Antibody substitutions against an mRNA interferase

The target is an mRNA interferase from Actinomycetota.

Target sequence: MVGGGVRRGKVYWANLEPVIGSEQGGRRPVLVVQNDTGNRFAQHTIIAVITSNTDVAGYPFGVGLPSEMLGKPSAVNCSHVRTIDKRRLSGAPACMLDDATMRRVDVALRVSLGL

Starting antibody Fv, with heavy (HC) and light (LC) chains each numbered sequentially: VH: QVQLVQSGAEVKKPGSSVKVSCKASGGSLRGYAVGWVRQAPGQGLEWVGSVYVISGLANYARKFQGRVTITADKSSNIAYMELTSLRFEDTAVYYCARASNNVTLSGGSPTGYGMDVWGQGTTVTVSS VL: QSALTQPPSASGSPGQSVTISCTGTYNDPRDLDLISWYQQHAGKVPKLMIFEVSGRPSGVPDRFSGSKSGNTASLTVSGLQAEDEADYYCSSYVVRDMVYVFGGGTKLTVL

In silico complex, binder last:
């Protein structure tokens, strides 16, 4: 399941091990936010972390997700973006966010990055 | 259904402070930002600042930086604006309004941070 | 003064169309991605008419429409009616700074 088919808007479970020092590890859901030209040609992608702390959706850099999407209430935290090797993405994508949700993510990313 | 109800009119002296409240009824302010917009007599609308209710994150227009504090109490569903060192030119109607770019916490439709519900306004008069 | 420039007045006859412009002074079209339009009748609170360039809240007639081209957003009011006489303000949520700016307002007169 090497990075083929990685596309912006897909949600994957990602293994963030191994880590160095105080880096956060573990298995977590992530949203792919890198453009698809980059996704096609690079071994790495850019993700935003998804959290079960739904209060994050009340932040200007957060986007709430319907509970049906991941089986529980969740939010995309666009203040926590990371470049990762695609090999950290495990399995098939868990879901694909719709265009309306991705427009909200786009605004949240711009808030976080000052764009 | 959702209404924003503001505190009553205030008459203040130059150099003093005013604190205006904005309470939501018929719905929650969770997932919303509350913005404060003023309008001096015969003048246009001017944004003062906003607060994201859950996070407490606030942003202010540059001209009010250092004189304004905008807060929210998410448990009581009330937002506040406090303006200090009042001047004659601060005489205006002060409106609160809510805005959101998110659907899941509020149950409402996103309005791209458009201010969709406004309070009735609070007249603040600064005179000697 | 304002980062958004509107003409101070506009006019049209009943049944005609009027377009009110709103131009950003920073020459960055992204500053207009989250533009809204508000209608304010004399002595009343503002009412959201258009959001996110062209979105229309429930209950706002479809003769109110919004658009954007380059560094200018526009509100078009078609089929003018007497009750459309009001002040109109554009406003932008400037995402990079997380701030709002308002235009100076346009007084629309229905002749």
């Amino acid at each position: 399941m090497v990075g083929g088919g990685v596309r912006r808007g897909k949600v994957y479970w990602a293994n963030l091990e191994p880590v160095i020092g105080s880096e956060q590890g573990g298995r977590r859901p992530v949203l792919v936010v890198q453009n698809d030209t980059g996704n096609r040609f690079a071994q790495h992608t850019i993700i935003a972390v998804i959290t079960s702390n739904t209060d994050v959706a009340g932040y200007p850099f957060g986007v709430g997700l319907p509970s049906e999407m991941l089986g529980k209430p969740s939010a995309v935290n666009c203040s926590h973006v990371r470049t990762i090797d695609k090999r950290r993405l495990s399995g098939a994508p868990a879901c694909m966010l719709d265009d309306a949700t991705m427009r909200r993510v786009d605004v949240a990313l711009r808030v976080s990055l000052g764009l | 259904q959702v209404q924003l109800v503001q505190s009553g009119a205030e008459v203040k002296k130059p150099g003093s402070s005013v604190k205006v409240s904005c309470k939501a009824s018929g719905g929650s302010l969770r997932g919303y930002a509350v913005g404060w917009v003023r309008q001096a007599p015969g003048q246009g609308l001017e944004w003062v600042g906003s607060v994201y209710v859950i996070s407490g994150l606030a942003n202010y227009a540059r001209k009010f930086q250092g004189r304004v504090t905008i807060t929210a109490d998410k448990s009581s569903n009330i937002a506040y604006m406090e303006l200090t060192s009042l001047r004659f030119e601060d005489t205006a109607v002060y409106y609160c309004a809510r805005a959101s770019n998110n659907v899941t916490l509020s149950g409402g439709s996103p309005t791209g941070y458009g201010m969709d519900v406004w309070g009735q306004g609070t007249t603040v008069t600064v005179s000697s | 003064q304002s980062a958004l420039t509107q003409p101070p007045s506009a006019s049209g006859s009943p049944g005609q169309s009027v377009t009110i412009s709103c131009t950003g002074t920073y020459n960055d079209p992204r500053d207009l991605d989250l533009i809204s339009w508000y209608q304010q009748h004399a002595g009343k609170v503002p009412k959201l008419m258009i959001f996110e360039v062209s979105g229309r809240p429930s209950g706002v007639p479809d003769r109110f429409s919004g658009s954007k081209s380059g560094n200018t957003a526009s509100l078009t009011v078609s089929g003018l009616q007497a009750e459309d006489e009001a002040d109109y303000y554009c406003s932008s949520y400037v995402v990079r700074d997380m701030v709002y700016v308002f235009g100076g307002g346009t007084k629309l007169t229905v002749l």

All structures and binding effects here are computed, not measured, and may be mistaken.

Round 1. What happens with HC I54M, G112S and Y113E plus LC D33I? Result: The design comes out far behind the start in the prediction. Originally, HC I54 in CDR-H2 rests against target D55 and Y59, while HC G112 and Y113 only graze the target. LC D33 forms a salt bridge with target R110, which isoleucine cannot make. That loss may contribute, but the variant has no reliable modelled placement.

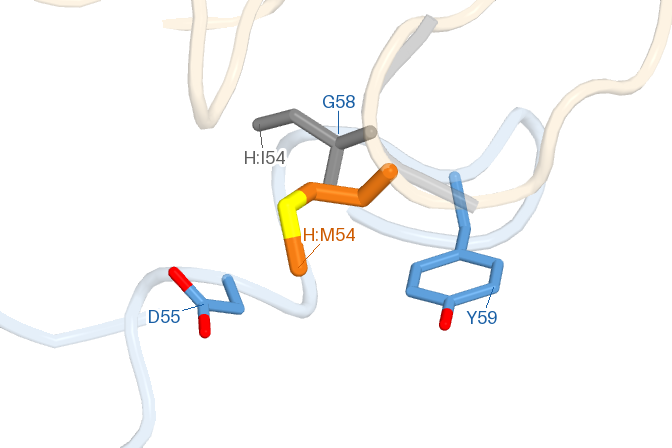
HC I54M beside target D55, G58 and Y59, with the old side chain gray, the new one orange and target residues blue. In every panel, a dashed line is a polar contact in that particular model; the description keeps to bonds found in a majority of the models.

Round 2. How do LC R30K and L34Q, both in CDR-L1, compare with the start? Result: They are predicted to weaken binding. LC R30 only brushes target R110 and L115, whereas LC L34 lies against target V107. The new contacts are uncertain, but polar glutamine is plausibly a poorer partner for valine.

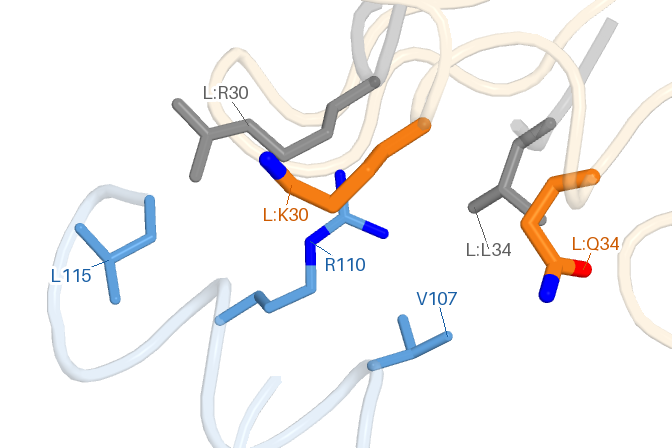
LC R30K and L34Q with target V107, R110 and L115.

Round 3. What do HC Y52F and N101K do? Result: This pair falls behind in the prediction. HC Y52 sits against target P60, and HC N101 in CDR-H3 hydrogen-bonds to target R104. Phenylalanine keeps the ring, while lysine could bring a repelling charge near that arginine. Without a dependable model of the complex, this remains an inference.

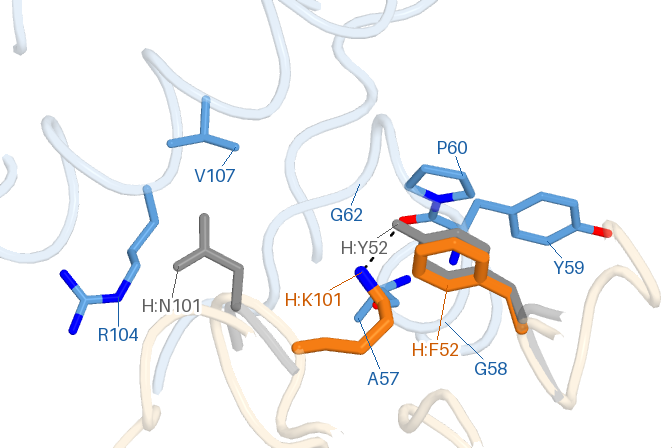
HC N101K and Y52F with nearby target residues, including P60, R104 and V107.

Round 4. How does the design respond to HC T104I with LC R30Q? Result: Predicted binding is essentially unchanged, so the starting design stays. HC 104 trades contact with target G64 for P66, and LC 30 remains peripheral. HC N101 gains contact with target V107 and a hydrogen bond to the target R104 backbone. Meanwhile, HC N102 loses its bond to the target G62 backbone, and LC V95 leaves target V107. Gains and losses seem to cancel.

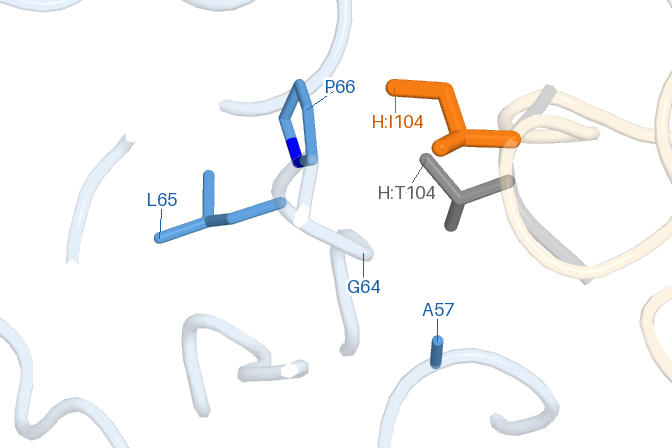
HC T104I with target A57, G64, L65 and P66.

Round 5. What follows from HC S55A and Y113S with LC E52Y and V95Q? Result: Binding is predicted to weaken sharply. In the start, HC S55 touches target Y59, HC Y113 skims P60 and V107, and LC E52 pairs with R104. LC V95 in CDR-L3 nestles against target V107, R110 and V111, a largely nonpolar helical patch that may suit glutamine poorly. The variant cannot be placed with confidence, so the cause stays open.

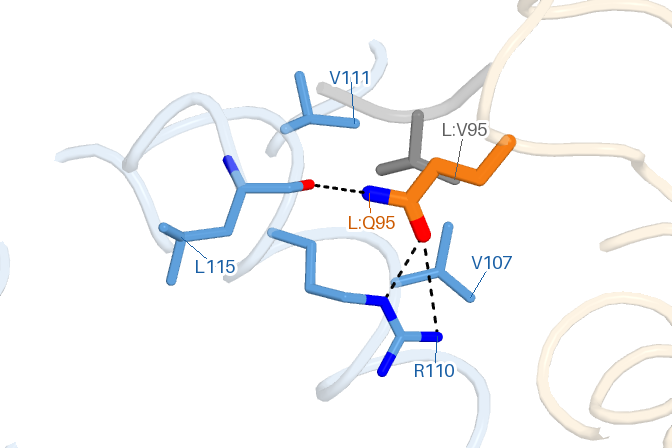
LC V95Q with target V107, R110, V111 and L115.

Round 6. What is the effect of HC S55P with LC E52D? Result: The pair comes out ahead in the prediction and is carried forward as the best design so far. Proline keeps serine's contact with target Y59. The shorter LC D52 gives up the salt bridge to target R104, and HC N101 loses its hydrogen bond to that residue. These contacts do not explain the gain. Proline may stiffen CDR-H2 beside the target ring, but neither substitution is tested alone.

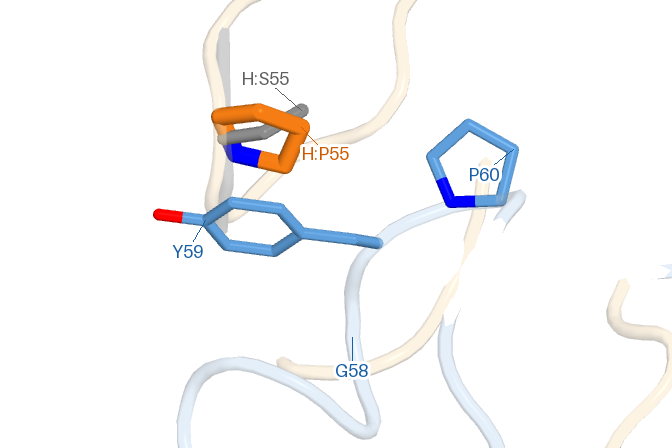
HC S55P with target G58, Y59 and P60.

Round 7. How do HC Y52E, P55K and N101S with LC R96Y fare? Result: They land far behind the best design so far in the prediction, with no trustworthy bound arrangement. HC Y52 and P55 had covered target P60 and Y59, HC N101 had grazed R104 and V107, and LC R96 had leaned on G114 and L115. Replacing two rings with charged side chains probably suits the target's Y59–P60 loop poorly.

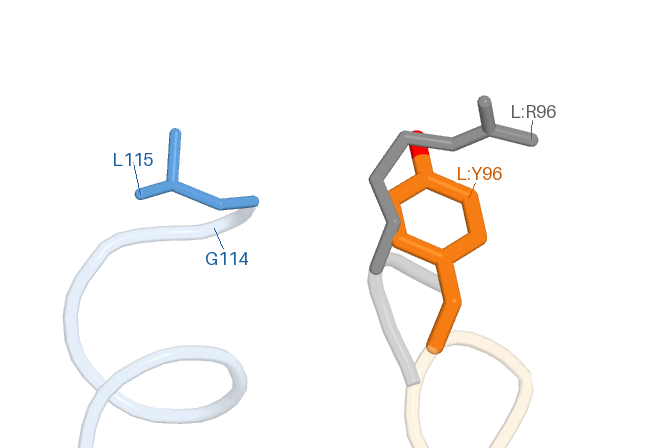
LC R96Y with target G114 and L115.

Round 8. What about HC L105V and Y113P with LC L34P and R96M? Result: A large loss of binding is predicted. Beforehand, HC L105 has no stable contact and HC Y113 only a marginal one, while LC L34 meets target V107 and LC R96 meets G114 and L115. The new prolines could distort CDR-H3 and CDR-L1, though the model is too uncertain to show this.

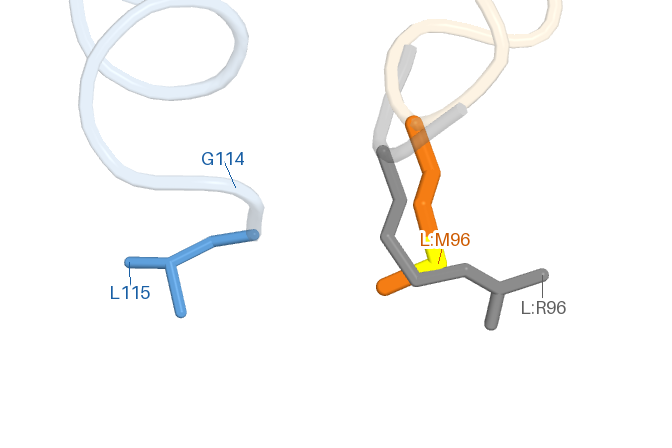
LC R96M with target G114 and L115.

Round 9. Where do HC N102Y and LC L34K leave the design? Result: It drops far behind in the prediction. HC N102 had hydrogen-bonded to the backbone of target A57, and a bulky tyrosine is unlikely to reproduce that geometry. Lysine also puts a charge where leucine met target V107. Either could matter, since no clear binding geometry emerges.

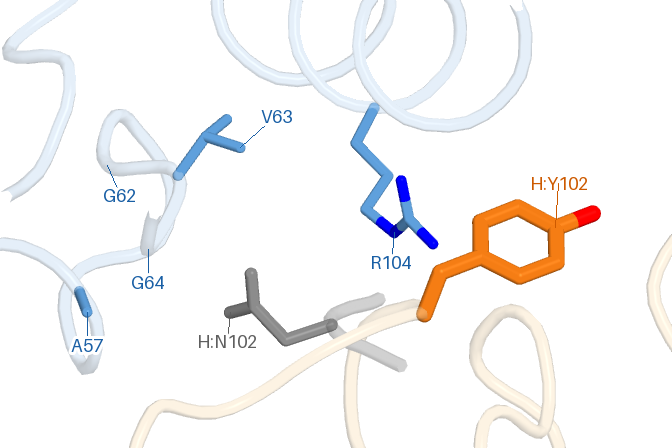
HC N102Y with target A57, G62, V63, G64 and R104.

Round 10. What if HC N102Y comes with HC L57E, LC L34F and LC R96E? Result: This set, too, is predicted to weaken binding greatly, and its contacts are unresolved. The asparagine is again gone, and glutamates replace side chains that lay against target P60 (HC L57) and G114 and L115 (LC R96). Phenylalanine keeps LC 34 nonpolar but enlarges it. Every replacement of LC L34 has been in a design that falls behind, suggesting that shape matters as well as polarity, though other substitutions always accompany it.

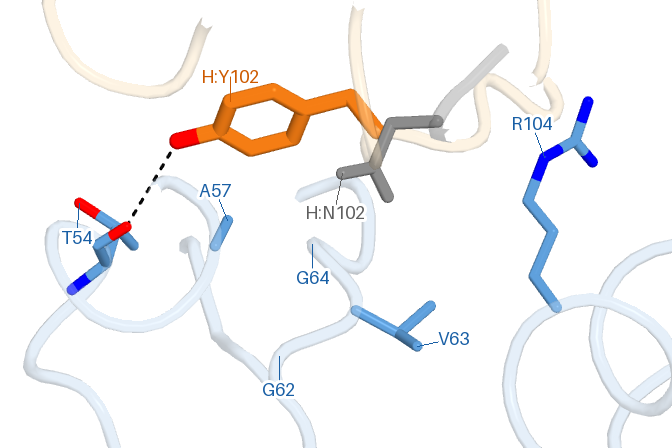
HC N102Y with target T54, A57, G62, V63, G64 and R104.

Round 11. How does HC I54R perform together with LC D33E? Result: The prediction puts the pair far behind the best design so far. Arginine keeps isoleucine's contact with target D55, adds a salt bridge to it, and touches G58 in place of Y59. LC E33 retains the bridge to target R110, and HC N102 gains contact with target V63. Leaving Y59 may cost something, but the contacts do not account for so large a drop.

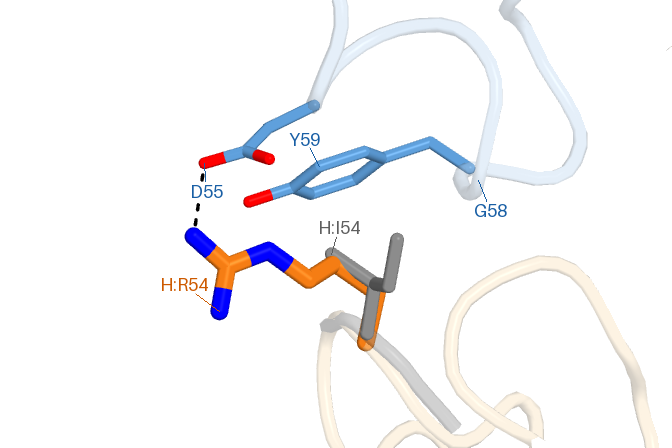
HC I54R with target D55, G58 and Y59.

Round 12. What comes of HC R30N, P55V and V103D with LC V95E? Result: Predicted binding weakens substantially, and no convincing complex is modelled. Asparagine cannot keep the salt bridge from HC R30 to target D55. HC P55 had rested on target Y59, and HC V103 on R104. Glutamate at LC 95, like glutamine earlier, may be too polar for target V107 and V111, even with R110 nearby.

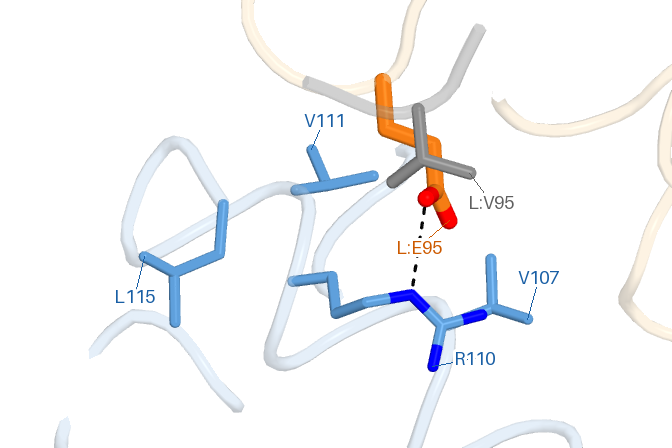
LC V95E with target V107, R110, V111 and L115.

Round 13. What do the aromatic substitutions HC V103Y and LC D33W bring? Result: They come out far behind in the prediction. The antibody shifts on the target. Tyrosine keeps valine's contact with target R104 and reaches P66, while HC N102 picks up target V63 and HC L105 picks up T54. However, tryptophan loses the salt bridge to target R110 without finding a lasting partner, and LC R96 leaves target G114. The added packing apparently fails to compensate.

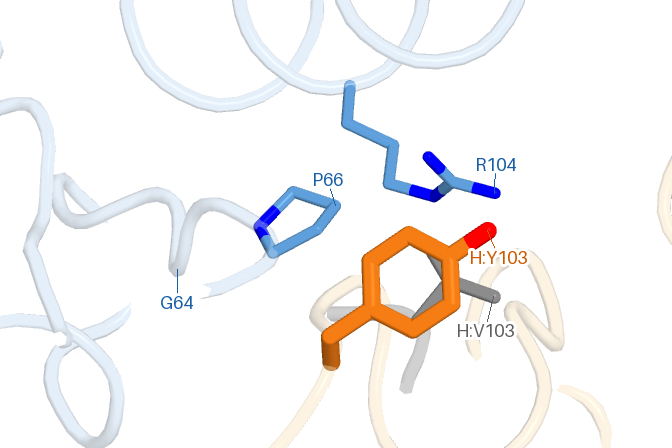
HC V103Y with target G64, P66 and R104, with the old binder laid onto the new pose.

Round 14. What happens with HC G31H, T104S and L105F plus LC Y93F? Result: These substitutions are predicted to strengthen binding and are all kept. HC G31 in CDR-H1 only brushed target G58, whereas histidine hydrogen-bonds to the target T54 backbone and rests on A57. HC L105 had no persistent contact, but phenylalanine settles against target T54, A57, G64, L65 and P73. HC 104 and LC 93 make no stable target contact before or after. The new rings plausibly supply the gain by covering more surface, though neither is tested separately.

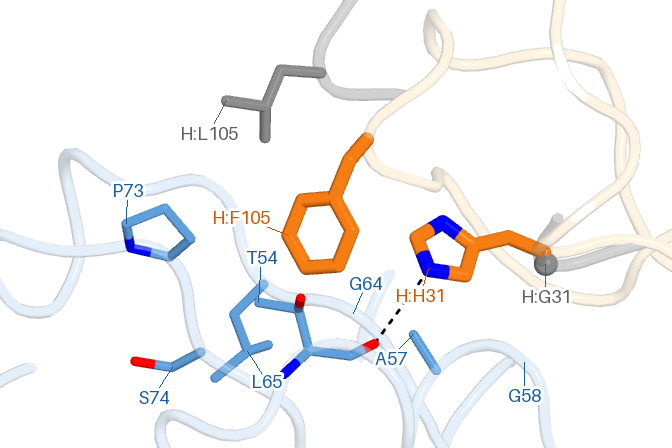
HC L105F and G31H with target residues including T54, A57, G64, L65 and P73, with the old binder laid onto the new pose.

The best design overall comes from round 14 and combines HC G31H, S55P, T104S and L105F with LC E52D and Y93F. It comes out far ahead of the start in the prediction, with a confidently modelled interface.

Final sequence: VH: QVQLVQSGAEVKKPGSSVKVSCKASGGSLRHYAVGWVRQAPGQGLEWVGSVYVIPGLANYARKFQGRVTITADKSSNIAYMELTSLRFEDTAVYYCARASNNVSFSGGSPTGYGMDVWGQGTTVTVSS VL: QSALTQPPSASGSPGQSVTISCTGTYNDPRDLDLISWYQQHAGKVPKLMIFDVSGRPSGVPDRFSGSKSGNTASLTVSGLQAEDEADYYCSSFVVRDMVYVFGGGTKLTVL

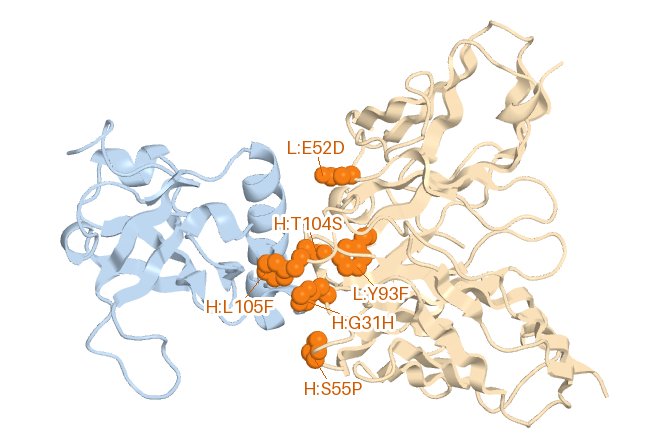
The whole final complex, with the target pale blue, the binder pale orange and side chains that differ from the start as orange spheres.

Against this target, the predictions favor an aromatic ring at HC 105 beside target A57, L65 and P73, and a histidine at HC 31 that reaches the T54 backbone. They favor hydrophobic or ring side chains at HC Y52, I54 and P55 and LC M98 around target Y59 and P60, and aliphatic ones at LC L34 and V95 against target V107 and V111. Small amides at HC N101 and N102 bond to the target backbone, while LC R96 rests on target L115. Salt bridges join HC R30 to target D55 and LC D33 to target R110, whereas the one to target R104 appears dispensable.

The predictions argue against polar or charged replacements on the nonpolar patches, bulk at HC 102, removing the acid at LC 33, and assuming that an extra salt bridge helps. Because the substitutions come in groups, each of these preferences remains an inference.